# An antibody Fv against a Conexibacter AraC-family transcriptional regulator

Target sequence: MQRPDTVHTRTQLYARAIEIVEREHGTQIEIDAVAARLTTSRRQLQRAFTEIGRTTFRRHLTAVRMANAARLLTDPSLTVGAVARRVGYSQQAQFAKSFRAHFGSLPSEYRRERIVVAVR

Starting Fv, numbered sequentially along each chain: VH: QVQLVQSGAEVKKPGASVKLSCKASGFTITDYWISWVRQAPGQGLEWMGEIAISYDIINYAQKFQGRVTITADTSTSTAYMELSSLRSEDTAVYYCARAPIPTDDQPDPPLKLIFDSWGQGTLVTVSS VL: DIQMTQSPSSLSASVGDKVTITCHASQGLIGAVAWYQQKPGKAPKPLIYAASKLESGVPSRFSGGGSGADYTLTISSLQPEDFATYYCQQLLMTPLTFGQGTKVEIK

Structure prediction before any mutation:
């Protein structure tokens, strides 16, 4: 059983952490660095993601990267490799694998479907 | 077969307490969040709180903080919700529902974040 | 708390119509959105998770979409069994708030 002030603090911690991830997902962001910036421990930050967000830091980061990748793929001036790098993947193959797992299609297939609909 | 079977309807007077049960079968209850959601007559769904037994975590909606107590008993695979200081506004159907707890660090594919199984609901009537 | 506002609150439609229900969140959700169908006297039935992924056994005429703070549920060709109330839910952070519901009625 958690005390009310502890739950409130974790909610604020989680909210601040997801704001950092939203801004910085294109970098090699790590939970230890985020915890340090929020003046907390890795353990406390992991608990905030579990207790408030029902997720983990890694899962949340991947979700943010995939959502932003999907948005960037609607820009035909960006190559798939460029999108991958912008959302924090150093390897295009790993990006494509994660994207397909997340959305059910490869980045190039996803883009093709969106461009066709837009031209119509 | 995944099931959540809830206790029967209750009639209570204002000021009383009610404790509802939600028995899980066909899955391991400690692998899931168990949430409680209520619905007043003709109204929408209202999330009340949840428990994750394996993490020893309980969250309450602020509206119910201090009146609601959520517990579970792993030996009987049963979650409970107790609501105290009942008022006529607490007349509602009370549901339990489950959602998966992430049990590995593989972030792909995305978490299945949804209440994927619901109990049949328990009507609680509070009348003077 | 994240507010979830559904639109419209109710609608009347005929069998075969395309129906679109929208859900607006008070902040971005990165796709942490679920949709449910509820018929009178029954528990909600899960339809869509992760904004766009169909639950097992849900007919393909149902689809979900959207991003950021705005999400949609679409029924491409309404069937008699689809007259029900539909709810969105955010699962980004607790409390796991629901929209107020959209009742789909026979015209």
């Amino acid at each position: 059983m958690q005390r009310p002030d502890t739950v409130h603090t974790r909610t604020q911690l989680y909210a601040r952490a997801i704001e950092i991830v939203e801004r910085e997902h294109g970098t090699q962001i790590e939970i230890d660095a985020v915890a340090a910036r929020l003046t907390t421990s890795r353990r406390q930050l992991q608990r905030a993601f579990t207790e408030i967000g029902r997720t983990t830091f890694r899962r949340h980061l991947t979700a943010v990267r995939m959502a932003n990748a999907a948005r960037l793929l609607t820009d035909p001036s960006l190559t798939v490799g460029a999108v991958a790098r912008r959302v924090g993947y150093s390897q295009q193959a790993q990006f494509a694998k994660s994207f397909r797992a997340h959305f059910g299609s490869l980045p190039s297939e996803y883009r093709r479907e969106r461009i066709v609909v837009a031209v119509r | 077969q995944v099931q959540l079977v809830q206790s029967g309807a209750e009639v209570k007077k204002p000021g009383a307490s009610v404790k509802l049960s939600c028995k899980a079968s066909g899955f391991t209850i400690t692998d899931y969040w168990i949430s409680w959601v209520r619905q007043a007559p003709g109204q929408g769904l209202e999330w009340m709180g949840e428990i994750a037994i394996s993490y020893d975590i309980i969250n309450y909606a602020q509206k119910f903080q201090g009146r609601v107590t959520i517990t579970a008993d792993t030996s009987t695979s049963t979650a409970y919700m107790e609501l105290s200081s009942l008022r006529s506004e607490d007349t509602a159907v009370y549901y339990c529902a489950r959602a998966p707890i992430p049990t590995d660090d593989q972030p792909d594919p995305p978490l299945k974040l949804i209440f994927d199984s619901w109990g049949q609901g328990t009507l609680v009537t509070v009348s003077s | 708390d994240i507010q979830m506002t559904q639109s419209p609150s109710s609608l009347s439609a005929s069998v075969g119509d395309k129906v679109t229900i929208t859900c607006h969140a008070s902040q971005g959700l990165i796709g942490a959105v679920a949709w449910y169908q509820q018929k009178p006297g029954k528990a909600p039935k899960p339809l869509i998770y992760a904004a766009s992924k169909l639950e097992s056994g849900v007919p393909s005429r149902f689809s979900g979409g959207g991003s950021g703070a705005d999400y949609t549920l679409t029924i491409s060709s309404l069937q008699p069994e689809d007259f029900a109330t539909y709810y969105c839910q955010q699962l980004l952070m607790t409390p796991l708030t629901f929209g107020q519901g959209t009742k789909v009625e026979i015209k």

All structures and outcomes here are unverified predictions from a structural model.

## CDR-L3 and CDR-H3

The first candidate, light-chain L92I, likely disfavored complex formation strongly. L92 had hydrogen-bonded through its backbone to target Y14, but the variant could not be placed reliably on the target. Isoleucine branches close to the backbone, which may have distorted this part of CDR-L3.

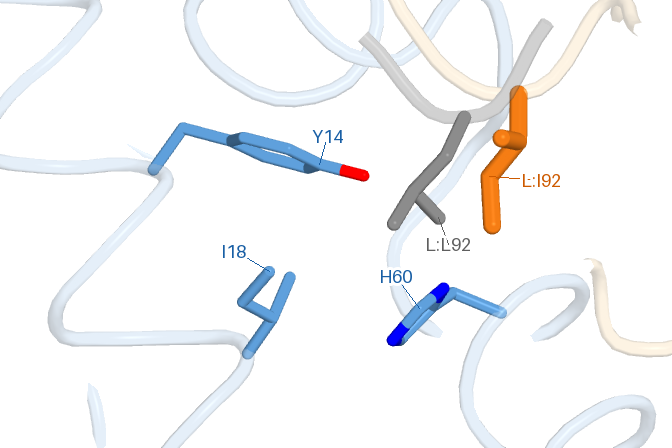
Light-chain L92I near target Y14, I18 and H60, with the old side chain gray, the new one orange and target residues blue. The close-ups each come from a single predicted structure, whose polar contacts are dashed; only those that persist from model to model count as bonds in the text.

Heavy-chain D108G + heavy-chain L111H + light-chain M93F likely made a looser binder than the running best. G108 gave up the hydrogen bond to target S98, H111 still lay against target T55 and R59, and F93 kept target Y14 while trading I52 for I18. Hydrogen bonds to target Y14, E51 and I52 also vanished, though no single replacement could be blamed.

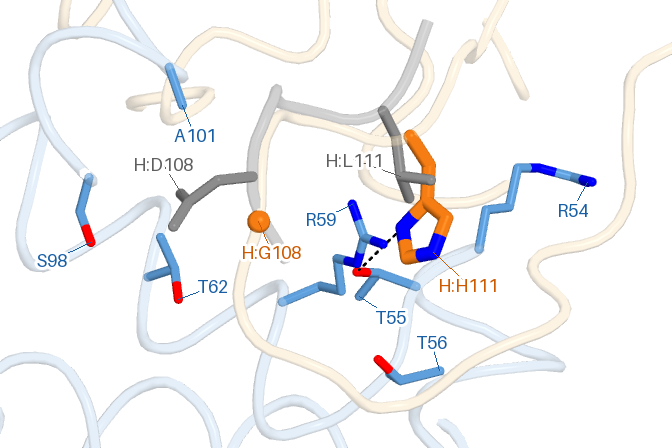
Heavy-chain L111H and D108G with target T55, R59, S98 and A101.

Heavy-chain P110Y was predicted to underperform the running best. Proline had rested against target H102, whereas tyrosine only grazed H102 and R59. The large ring probably fitted this turn of CDR-H3 poorly.

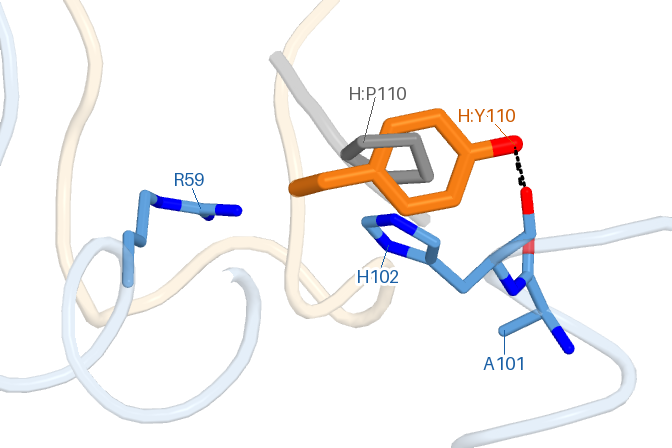
Heavy-chain P110Y beside target R59, A101 and H102.

## The target's arginines and the helix at V64

With heavy-chain E50R + heavy-chain D104Y + light-chain I30Y, predicted affinity fell far below the running best. No dependable arrangement of the complex emerged. E50 and D104 had formed salt bridges with target R54 and R59 respectively, and I30 had touched target V64. Removing both acids and putting a positive charge opposite R54 was a plausible cause, although the tyrosine in CDR-L1 could also have contributed.

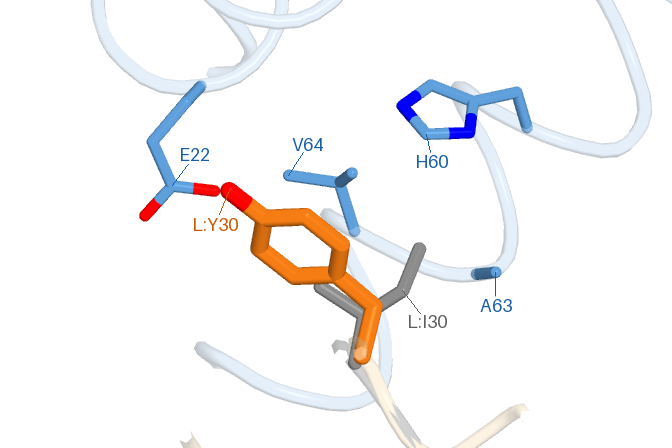
Light-chain I30Y, laid onto the earlier design's pose, near target H60, A63 and V64.

Modelled binding after heavy-chain P107L was worse than that of the running best. Proline had nestled against target R58, R59 and T62, while leucine kept only R58. The ring may have held the loop in a shape that reached all three.

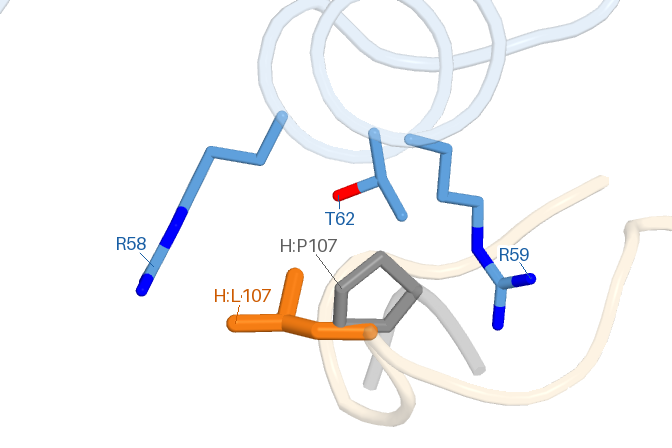
Heavy-chain P107L with target R58, R59 and T62.

Set against the running best, light-chain I30V showed superior predicted binding and was carried forward. Valine, one carbon smaller, contacted target A63 as well as V64, perhaps by sitting closer to the helix. Elsewhere, heavy-chain D105 gained a hydrogen bond to target T56 and packing against T56 and R58, so the benefit may not have been purely local.

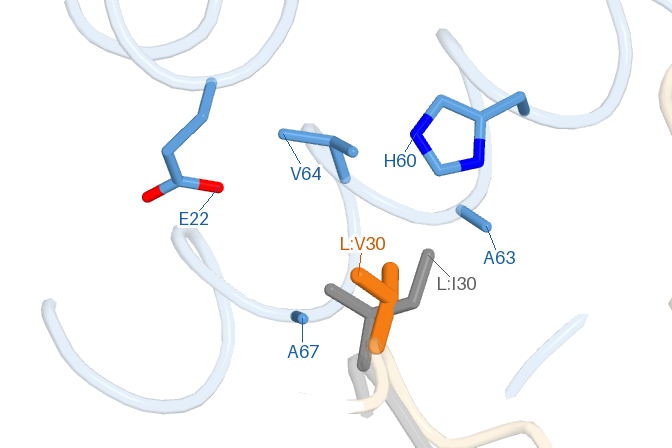
Light-chain I30V beside target H60, A63 and V64.

## CDR-H3 around target T55 to R59

Heavy-chain Y55L + L111A likely left complex formation unaffected, and the running best stayed. The smaller side chains largely gave up their packing, Y55 on target T50 and L111 on target T55 and R59. CDR-H3 exchanged some contacts for others: D104 lost its salt bridge to target R59 but hydrogen-bonded to target T56, and the T103 backbone bonded to R59. These gains may have offset the losses.

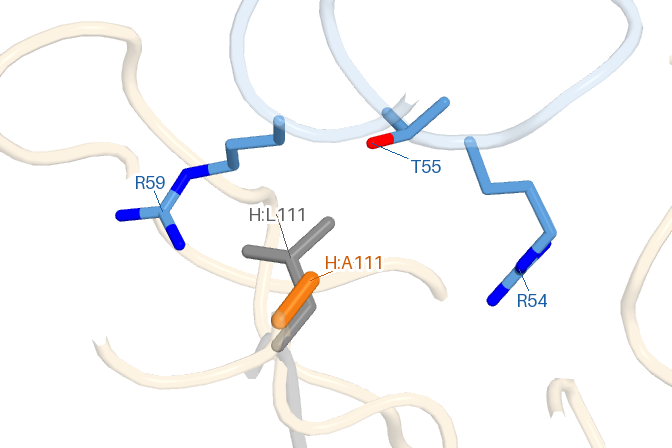
Heavy-chain L111A with target R54, T55 and R59.

Heavy-chain L111D + I114E likely gave a tighter binder and became the running best. Aspartate no longer packed on target T55, but it stayed against target R59 and added a salt bridge to it. Heavy-chain D104 moved from R59 to target T56, displacing heavy-chain D105 as its partner. Position 114 made no lasting target contact before or after. The new charge pair was the most direct explanation, but extra negative charge from E114 might also have suited this arginine-rich surface.

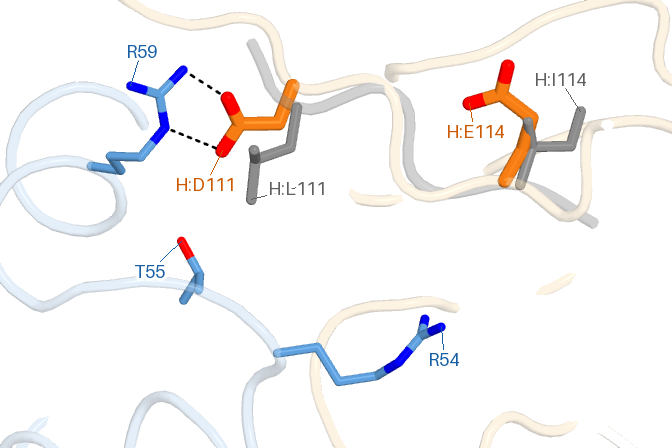
Heavy-chain L111D and I114E with target R54, T55 and R59.

Heavy-chain D104P was predicted to underperform the running best by a wide margin. By then, D104 was hydrogen-bonding to target T56 and holding target R58 through both a salt bridge and a backbone hydrogen bond. Proline, which has neither a charge nor a backbone NH, merely brushed T56. Heavy-chain P107 and D108 also lost their bonds to target R59 and R58 respectively, suggesting that D104 helped organize the loop.

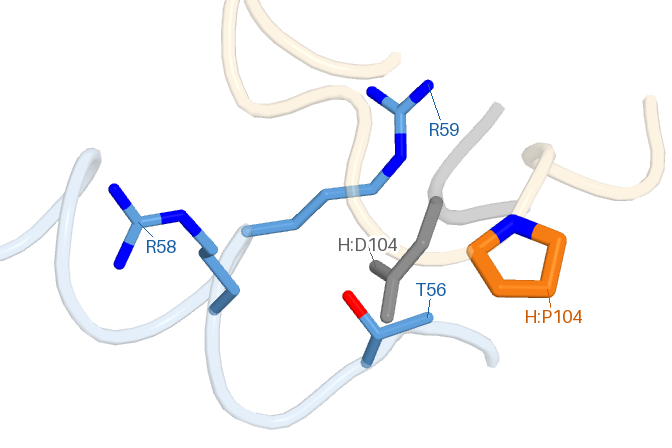
Heavy-chain D104P with target T56, R58 and R59.

## The CDR-H3 tip and target A101 to F103

Heavy-chain P110G + light-chain G31L retained the predicted affinity of the running best and was not adopted. Leucine reached target A67 and F103, a nonpolar patch that the light-chain glycine had left unused. Meanwhile, G110 lost the contact with target H102, and the salt bridges from heavy-chain D108 and D111 disappeared. A gain on one chain may have cancelled a loss on the other.

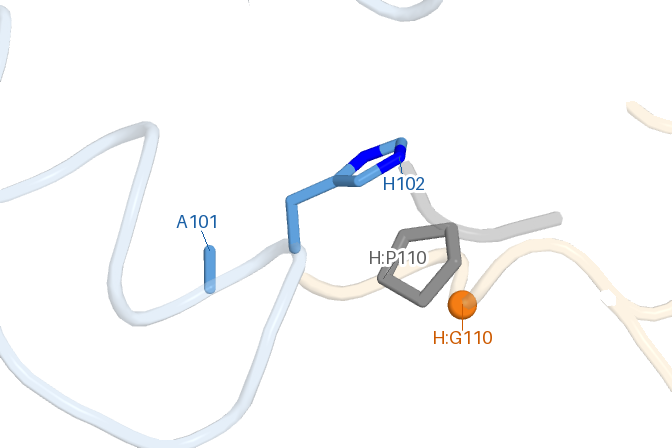
Heavy-chain P110G beside target A101 and H102.

After heavy-chain P102W + P107E + D108V, computed binding was worse than that of the running best. Tryptophan settled against target R59, but positions 107 and 108 disengaged, losing a backbone hydrogen bond to R59 and a salt bridge to target R58. Neighboring residues lost contacts too. An acid somewhere near the arginines was apparently not enough, since E107 found no partner.

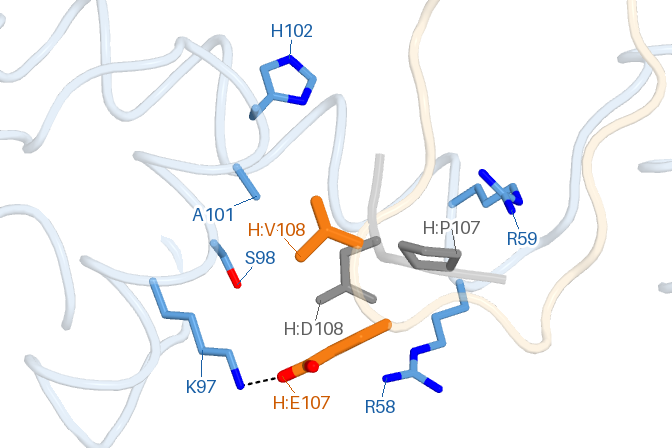
Heavy-chain D108V and P107E with target R58, R59, S98 and A101.

Light-chain K53R was indistinguishable from the running best in predicted binding and was set aside. Lysine had only skimmed target A101 to G104, while arginine hydrogen-bonded to the backbone of A101 and H102. Its guanidinium group suits exposed carbonyls at a helix end, but the new bonds brought no clear gain.

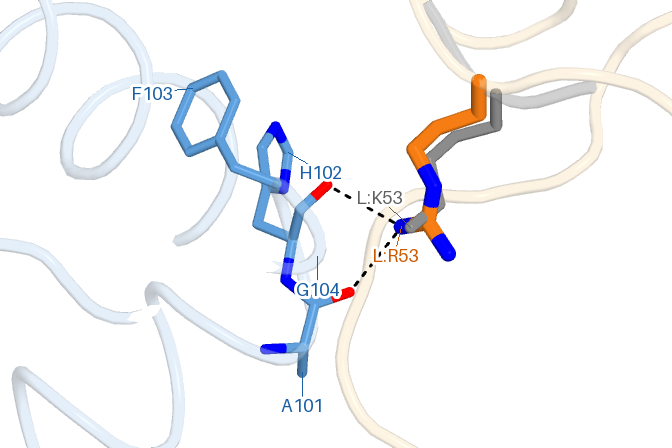
Light-chain K53R with target A101, H102, F103 and G104.

## The light-chain loops and neighboring CDR-H3

Light-chain V30L + L96W likely disfavored complex formation severely. V30 had lain against target A63 and V64, and L96 against target R54, but the variant yielded no trustworthy complex. Both replacements added bulk at existing contacts, so either or both might have caused crowding.

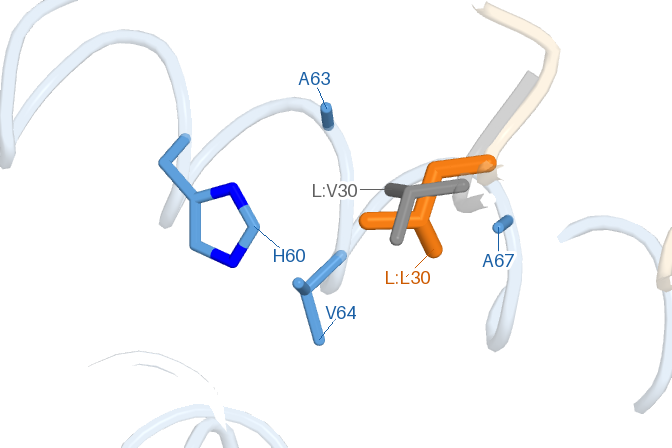
Light-chain V30L near target A63, V64 and A67.

Light-chain V30I likely gave a binder on par with the running best, which kept its valine. Isoleucine held target V64 and lost A63, as in the starting design. The contacts did not explain why valine's earlier advantage had faded, though the heavy chain had changed in between.

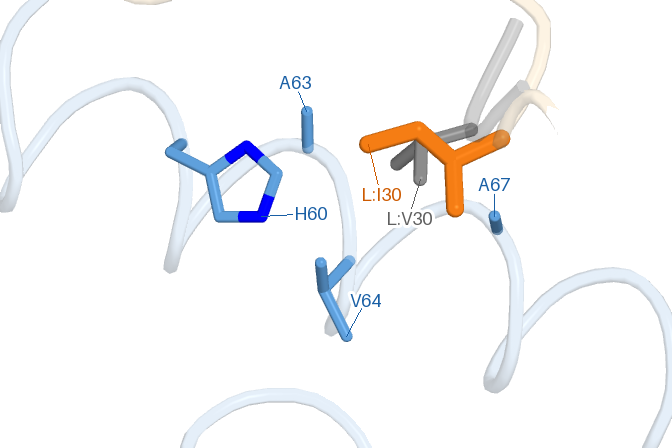
Light-chain V30I near target H60, A63 and V64.

Heavy-chain P102L + light-chain G31L + light-chain K53R was predicted to outperform the running best and replaced it. L31 again covered target A67 and F103, and R53 again bonded to the backbone of target A101 and H102. L102, like the proline before it, made only glancing contacts. Nearby, heavy-chain D111 gained a hydrogen bond to target T55, the heavy-chain L113 backbone bonded to target R54, and heavy-chain W33 reached target T50. K53R alone had been neutral, so the gain probably required one or both of its companions.

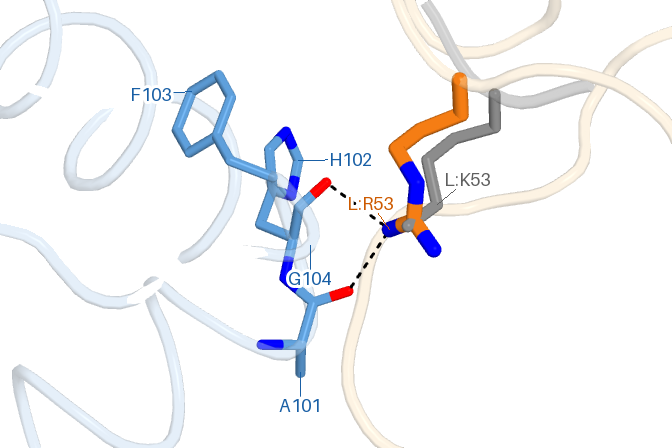
Light-chain K53R beside target A101, H102 and F103.

Predicted affinity held level with heavy-chain P110G + heavy-chain D111L + light-chain V30I, and the running best was kept. G110 drew away from target H102, and I30 lost target A63. L111 abandoned target T55 and R59 to pack on A63, while heavy-chain D108 took over the salt bridge to R59. The loop's several acids seemed able to stand in for one another.

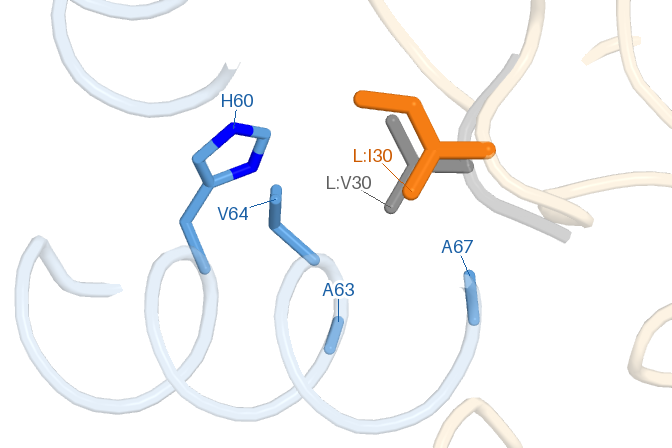
Light-chain V30I with target A63, V64 and A67.

Modelled binding after heavy-chain P110Q + light-chain L92F + light-chain T94L was far worse than that of the running best. F92 and L94 kept their backbone hydrogen bonds to target Y14 and I52, and even added packing on target H60 and I52 respectively. Q110 lost target H102, and heavy-chain D111 and L113 lost their hydrogen bonds to target T55 and R54. A bulkier CDR-L3 might have disturbed CDR-H3, but the contacts did not fully explain so large a drop.

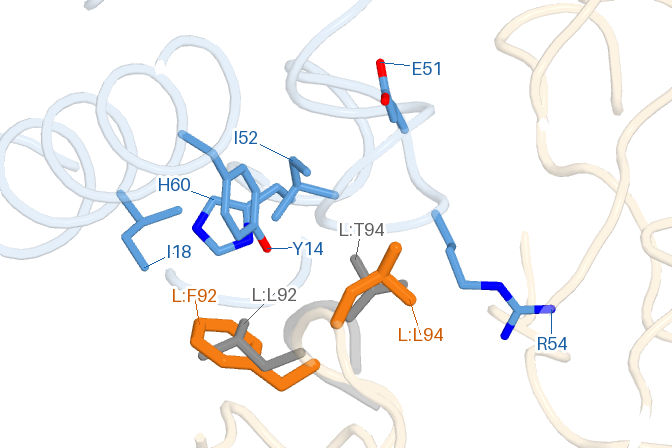
Light-chain L92F and T94L with target Y14, I18, I52 and H60.

## The whole interface

The best design overall carried heavy-chain P102L + L111D + I114E and light-chain I30V + G31L + K53R. It was predicted to bind far better than the starting Fv, with a confidently modelled interface.

Final sequence: VH: QVQLVQSGAEVKKPGASVKLSCKASGFTITDYWISWVRQAPGQGLEWMGEIAISYDIINYAQKFQGRVTITADTSTSTAYMELSSLRSEDTAVYYCARAPILTDDQPDPPDKLEFDSWGQGTLVTVSS VL: DIQMTQSPSSLSASVGDKVTITCHASQGLVLAVAWYQQKPGKAPKPLIYAASRLESGVPSRFSGGGSGADYTLTISSLQPEDFATYYCQQLLMTPLTFGQGTKVEIK

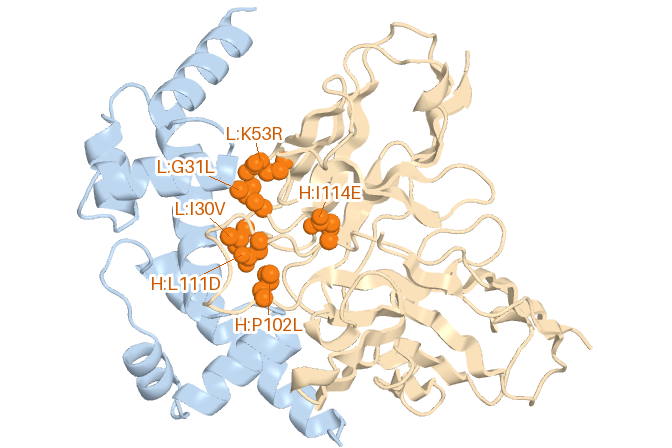
The final complex, with the target pale blue, the binder pale orange and side chains that differ from the start as orange spheres.

The predictions favored acids placed directly against the target's arginines: heavy-chain E50 at R54, D104 at R58 and T56, and D111 at R59. D104 had the clearest individual support, whereas D111 appeared replaceable when heavy-chain D108 took its role. Prolines at heavy-chain 107 and 110 fared better than leucine and tyrosine respectively, although glycine at 110 was tolerated in combinations.

On the light chain, the predictions favored valine or isoleucine at 30 against target V64. Leucine at 31 over target A67 and F103 and arginine at 53 beside the target A101 and H102 backbone were favored as part of a set. CDR-L3 was best left with L92, M93, T94 and L96, which met target Y14, I18, I52 and R54.

The changes to avoid were proline at heavy-chain 104 and isoleucine at light-chain 92. Combinations that reversed the charge at heavy-chain 50 or put bulkier side chains into CDR-L3 were also disfavored.